Researcher: The target is bacterial desulfoferrodoxin: MVCCGQPMQHVTAKTADQGKEKHVPVIETIDGGIKVKVGGIPHPMAEEHYIEWVEILVDGKAYRQFLNPGQTPEAVFNMAPDGVKVREFCNVHGLWEGTNA

The starting design is a 78-residue minibinder: DLEELKREIKRIVLEKFGIEARERGENGLIVSEDGSEKNPLFFISVWEEYIAIQLNRDHSLYKFRSKRAFLEYLRALQ

In silico complex, binder last:
Amino acid sequence: MVCCGQPMQHVTAKTADQGKEKHVPVIETIDGGIKVKVGGIPHPMAEEHYIEWVEILVDGKAYRQFLNPGQTPEAVFNMAPDGVKVREFCNVHGLWEGTNA
Amino acid sequence: DLEELKREIKRIVLEKFGIEARERGENGLIVSEDGSEKNPLFFISVWEEYIAIQLNRDHSLYKFRSKRAFLEYLRALQ
């Protein structure tokens, strides 16, 4: 038996939950920016299972907001670029992304 | 324990990069040359089950299920 359990994993973003939108970020345009919600039904924000951060990627730069257990799983960014890529990281379920295009 | 691991990570970062890693919440460590969260060199998330690191240069995220493997990676990191 080959014990090649790789201790290091490159995490790739997931883009869709079939029939569910719990992790895929929902992007809402607001005055002067955007609000990112995780997800269409708010994700749990318990100590052992929560969204650690939400970020937007604009022109190769990341703008990240960190969340804590007990918070509403959402973040507001004071910029509204067209076609923004948004990512969020769940400590249990990994990396998820969406776009406002 | 997580606090002991965070202390070891901070020690390595200081020795290697000359930077005092800053705690963010209970599980996060931010490594930034200017103290800013905007463009850190990297961000480390430390959990019982894994350690994750996100690199600023390409926004790649890597997960390690072994504390030893993560520390070896960190010591080799440019």

How does it sit?

Modeller: The structures and every shift in binding come from prediction, not measurement. The binder's fifth strand pairs with the target backbone at Gln9 and Val11, while binder Tyr62, Phe64 and Tyr73 cover target Met8. Across the binder's sheet, Ser45, Trp47 and Tyr50 hydrogen-bond to target Glu52, and Arg24, Ile30, Glu37 and Phe43 surround target Phe66.

Researcher: The first step changes the binder by Asp1→Gly/Glu26→Lys. Both are loop residues without steady target contact. What happens?

Modeller: Predicted affinity holds level, and the baseline stays. Neither replacement engages the target, which probably explains it.

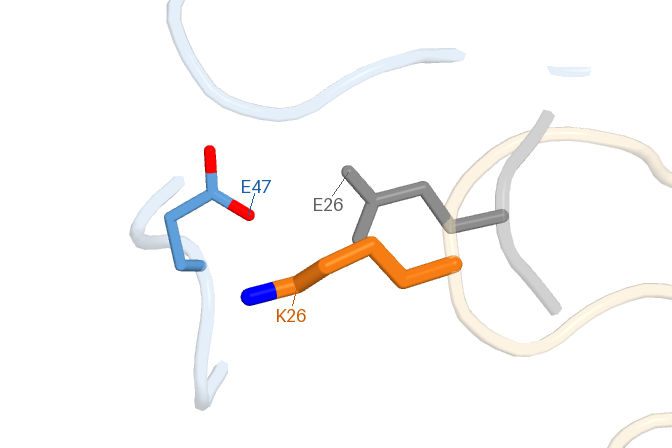
Glu26→Lys near target Glu47, with the old side chain gray, the new one orange and the target blue. Throughout, dashed lines are the polar contacts of just the one model drawn; the text counts only contacts that most of the models share.

Researcher: Next is Glu37→Tyr/Ala69→Met. Loop residue Glu37 rests on target Phe66, and Ala69, in the second helix, on target Pro7.

Modeller: A large predicted loss, with no reliable pose. Extra bulk might crowd either spot, but the cause is uncertain.

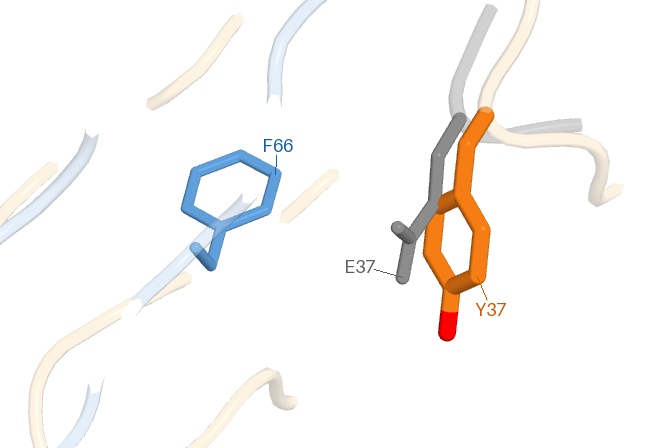
Glu37→Tyr beside target Phe66, with the variant laid onto the earlier pose.

Researcher: What about Arg7→Glu/Pro40→Met? Arg7, in the first helix, has no steady contact, and loop residue Pro40 grazes target Arg64.

Modeller: Predicted affinity rises, making this the baseline. Met40 lies against target Arg64, while Glu7 stays clear of the interface. Either the packing or the charge reversal could be responsible.

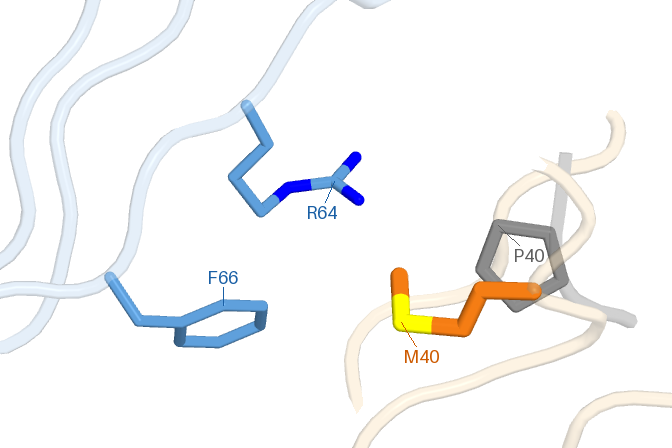
Pro40→Met with target Arg64 and Phe66.

Researcher: Trp47→Tyr/His59→Ile? On the third strand, Trp47 touches target Tyr50, Glu52 and Asn91. On the fifth, His59 meets target Leu57, Lys61 and Ala62 and hydrogen-bonds to Gly60 and Arg87.

Modeller: Predicted affinity falls steeply, and the placement becomes uncertain. Tyrosine is smaller than tryptophan and isoleucine has no side-chain hydrogen-bond donor, so either site may suffer.

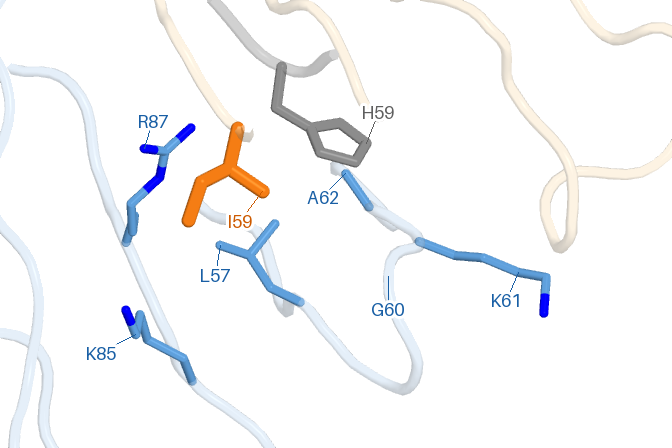
His59→Ile among target Leu57, Gly60, Lys61, Ala62 and Arg87.

Researcher: And Glu37→Val/Phe64→Leu? Glu37 contacts target Phe66, and Phe64, on the fifth strand, target Met8.

Modeller: This gives a large predicted loss and no trustworthy pose. Aromatic rings pack well against methionine, so losing one may hurt, though Val37 could be to blame.

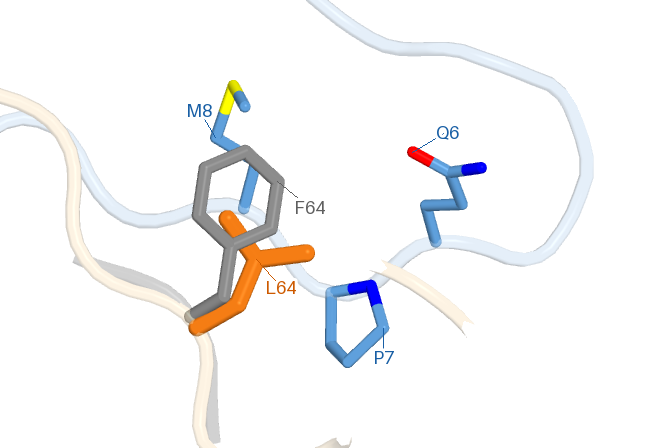
Phe64→Leu beside target Pro7 and Met8.

Researcher: Now Tyr62→His/Lys63→Asn/Ala69→Tyr. Tyr62 covers target Met8 and His10, Lys63 pairs with Gln9 and touches Val11, and Ala69 meets Pro7.

Modeller: Predicted affinity falls sharply, leaving the pose in doubt. Asparagine favors strands poorly and might weaken the pairing, but the three effects cannot be separated.

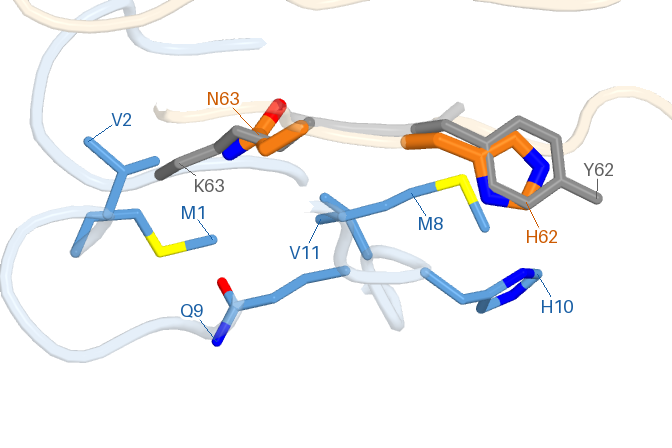
Lys63→Asn/Tyr62→His along target Met8, Gln9, His10 and Val11.

Researcher: How does Lys63→Glu/Phe64→Tyr fare, on that strand facing target Met8, Gln9 and Val11?

Modeller: The predicted loss is large. Glu63 keeps the backbone bond but leaves target Val11. Tyr64 still touches target Met8, yet binder Tyr73 no longer does. The new charge or hydroxyl may unsettle this nonpolar packing.

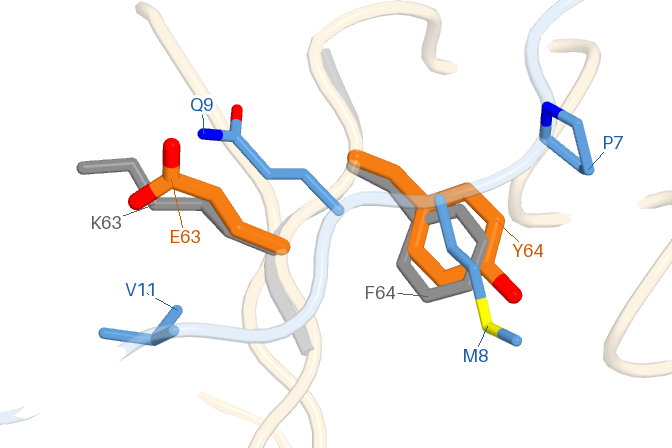
Lys63→Glu/Phe64→Tyr with target Pro7, Met8, Gln9 and Val11.

Researcher: Then Gln54→Tyr/Lys63→Leu. Gln54, on the fourth strand, touches target Trp53 and hydrogen-bonds to Glu55 and Arg64. Lys63 again meets target Gln9 and Val11.

Modeller: A predicted gain, and both changes enter the baseline. Tyr54 keeps those partners and adds packing against target Glu55, while Leu63 retains only the backbone pairing. A ring with a polar tip plausibly suits this mixed surface, though leucine may contribute.

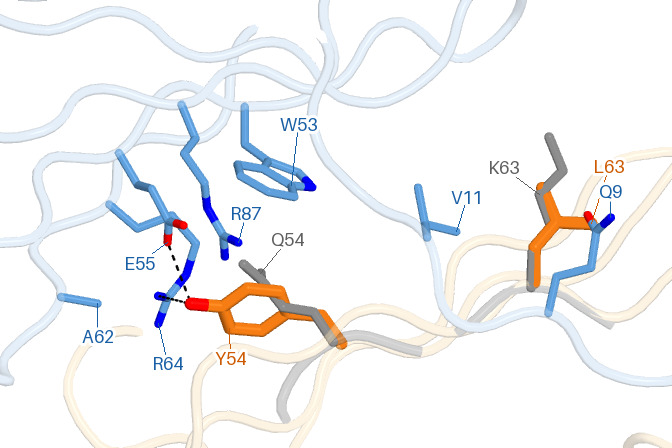
Gln54→Tyr/Lys63→Leu with target Gln9, Val11, Trp53, Glu55 and Arg64.

Researcher: Trp47→Arg/His59→Asn? Trp47 bonds to target Glu52 beside Tyr50 and Asn91, and His59 lies on target Leu57 and Ala62.

Modeller: Predicted affinity falls a long way. Arg47 only brushes the target, and Asn59 keeps just its backbone bond to target Arg87. Binder Ser45 and Tyr50 lose contacts too. Removing both rings probably costs too much packing.

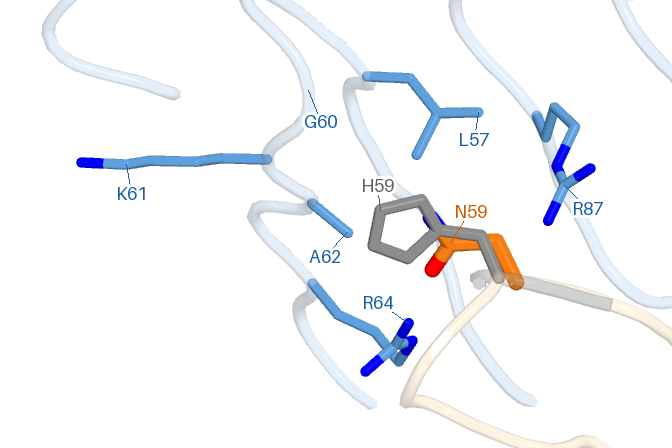
His59→Asn near target Leu57, Gly60, Ala62 and Arg87.

Researcher: What of Tyr50→Trp/Ala52→Trp on the fourth strand? Tyr50 contacts target Phe89 and Asn91, and Ala52 just reaches Phe89.

Modeller: Predicted affinity is about the same, so neither is kept. Trp52 spreads from target Val11 to Phe89 and Gly94, and Trp50 still bonds to the Asn91 backbone. However, binder Trp47 loses its bond to target Glu52, perhaps offsetting the added surface.

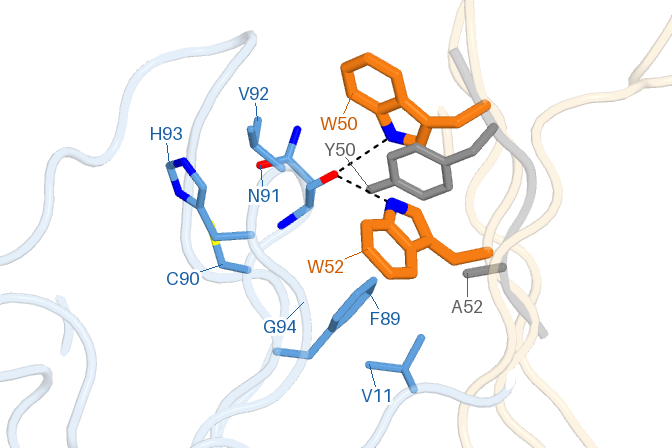
Ala52→Trp/Tyr50→Trp with target Val11, Phe89, Asn91, Val92 and Gly94.

Researcher: Tyr50→Ser/Leu61→Tyr? Tyr50 has those same partners, and fifth-strand Leu61 pairs with target Val11 and touches Phe89 and Leu95.

Modeller: There is no real predicted change, and the baseline stands. Ser50 leaves the target, while Tyr61 keeps leucine's contacts. Target Glu52 trades its bonds to binder Ser45 and Trp47 for a salt bridge with Arg24, which may compensate.

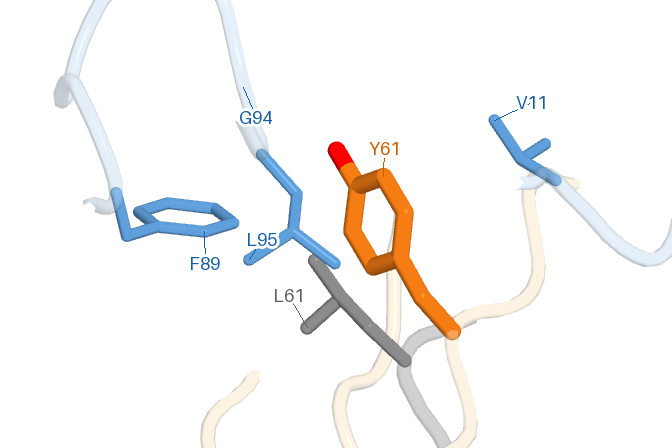
Leu61→Tyr with target Val11, Phe89 and Leu95.

Researcher: And His59→Tyr/Leu63→Ile? His59 packs and bonds around target Leu57, Gly60 and Ala62, and Leu63 pairs with target Gln9.

Modeller: The prediction is essentially flat, so the baseline remains. Tyr59 preserves histidine's contacts and adds target Lys61, and Ile63 reaches target Val11. Both look like equivalent substitutes.

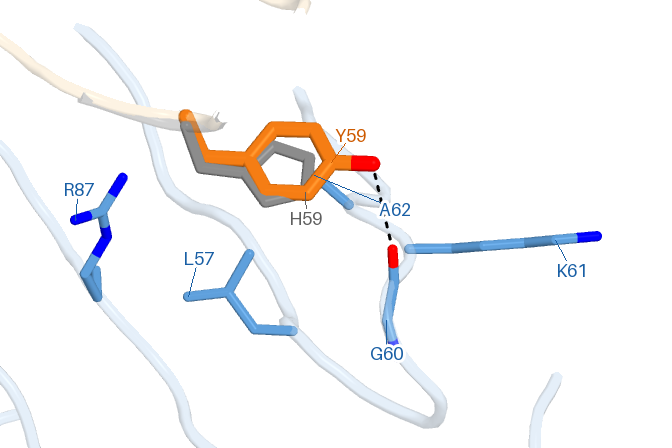
His59→Tyr among target Leu57, Gly60, Lys61, Ala62 and Arg87.

Researcher: Glu37→Arg/Phe43→Tyr? Both touch target Phe66, and third-strand Phe43 also meets target Trp53.

Modeller: Predicted affinity barely moves, and neither change stays. Arg37 has no steady contact, Tyr43 keeps only Phe66, and binder Met40 disengages. The contacts of Glu37 and Met40 therefore seem dispensable.

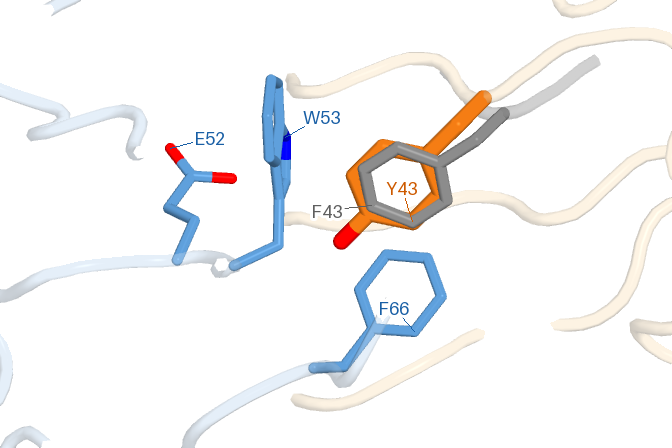
Phe43→Tyr with target Glu52, Trp53 and Phe66.

Researcher: Next, Gly28→Ile/Leu61→Val. Gly28, on the second strand, has no steady contact, and Leu61 touches target Val11, Phe89 and Leu95.

Modeller: Predicted affinity rises, giving a new baseline. Ile28 reaches target Glu52 and Phe66. Val61 keeps its pairing with Val11 but swaps Phe89 and Leu95 for target Trp53. Isoleucine may fill a gap, and both branched residues favor strands, so either could help.

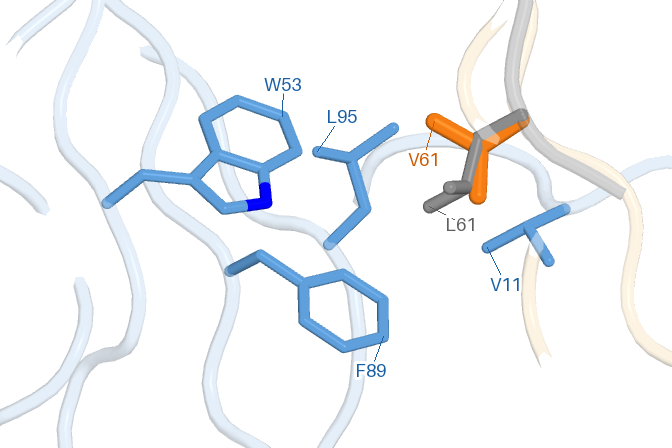
Leu61→Val with target Val11, Trp53, Phe89 and Leu95.

Researcher: Val61→Phe/Tyr62→Phe/Leu63→His? These run along target Met8 through Val11, with Val61 also on target Trp53.

Modeller: That is a predicted loss. Phe61 adds target Phe89 and Phe62 keeps tyrosine's partners, but His63 stops touching target Val11. The contacts offer no clear explanation.

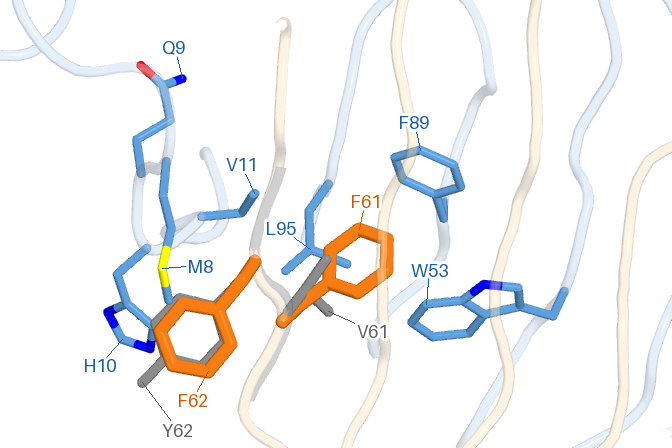
Val61→Phe/Tyr62→Phe with target Met8, His10, Val11, Trp53 and Phe89.

Researcher: And Glu26→Lys/Ser36→Thr/Met40→Pro? All are in loops, and only Met40 steadily touches the target, at Phe66.

Modeller: A predicted gain, and all three are kept. Lys26 and Thr36 make no steady contact, and the restored Pro40 merely skims target Arg64. The contacts don't account for it, and Met40 may not have driven the earlier gain.

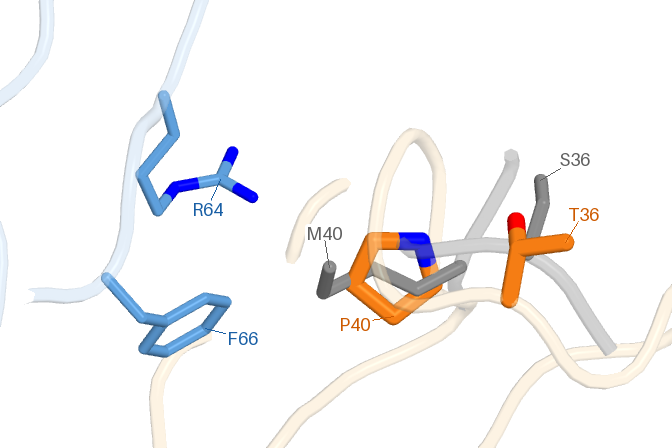
Met40→Pro/Ser36→Thr near target Arg64 and Phe66.

Researcher: Which design is best overall?

Modeller: The one from that step: DLEELKEEIKRIVLEKFGIEARERGKNILIVSEDGTEKNPLFFISVWEEYIAIYLNRDHSVYLFRSKRAFLEYLRALQ

It carries Arg7→Glu/Glu26→Lys/Gly28→Ile/Ser36→Thr/Gln54→Tyr/Leu61→Val/Lys63→Leu, with a confidently modelled interface and a large predicted gain over the start.

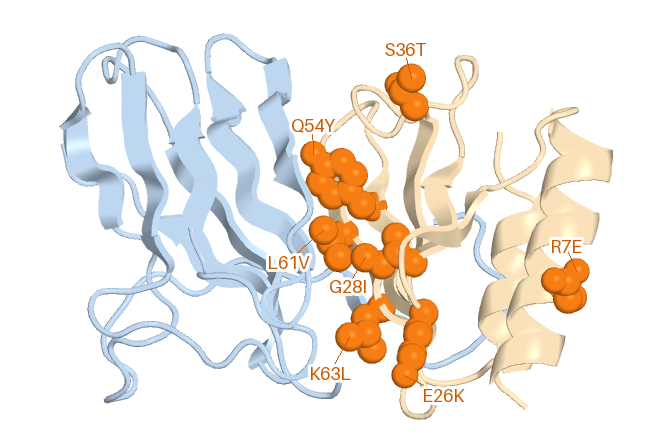
The final complex, with the target pale blue, the binder pale orange and side chains that differ from the start as orange spheres.

Researcher: So what does this target want?

Modeller: The predictions favor a strand paired with target Gln9 and Val11, with valine at binder position 61, leucine or isoleucine at 63, and Tyr62, Phe64 and Tyr73 over target Met8. They favor binder Ile28, Ile30 and Phe43 around target Phe66, and Tyr54 bridging target Glu55 and Arg64. Binder Trp47 and a hydrogen-bonding ring at 59 look worth preserving, while position 50 is more tolerant.

They disfavor replacing Trp47 and His59 together, altering Phe64, enlarging Ala69, or putting asparagine, glutamate or histidine at 63. Each of these came alongside other changes, so individual blame remains an inference.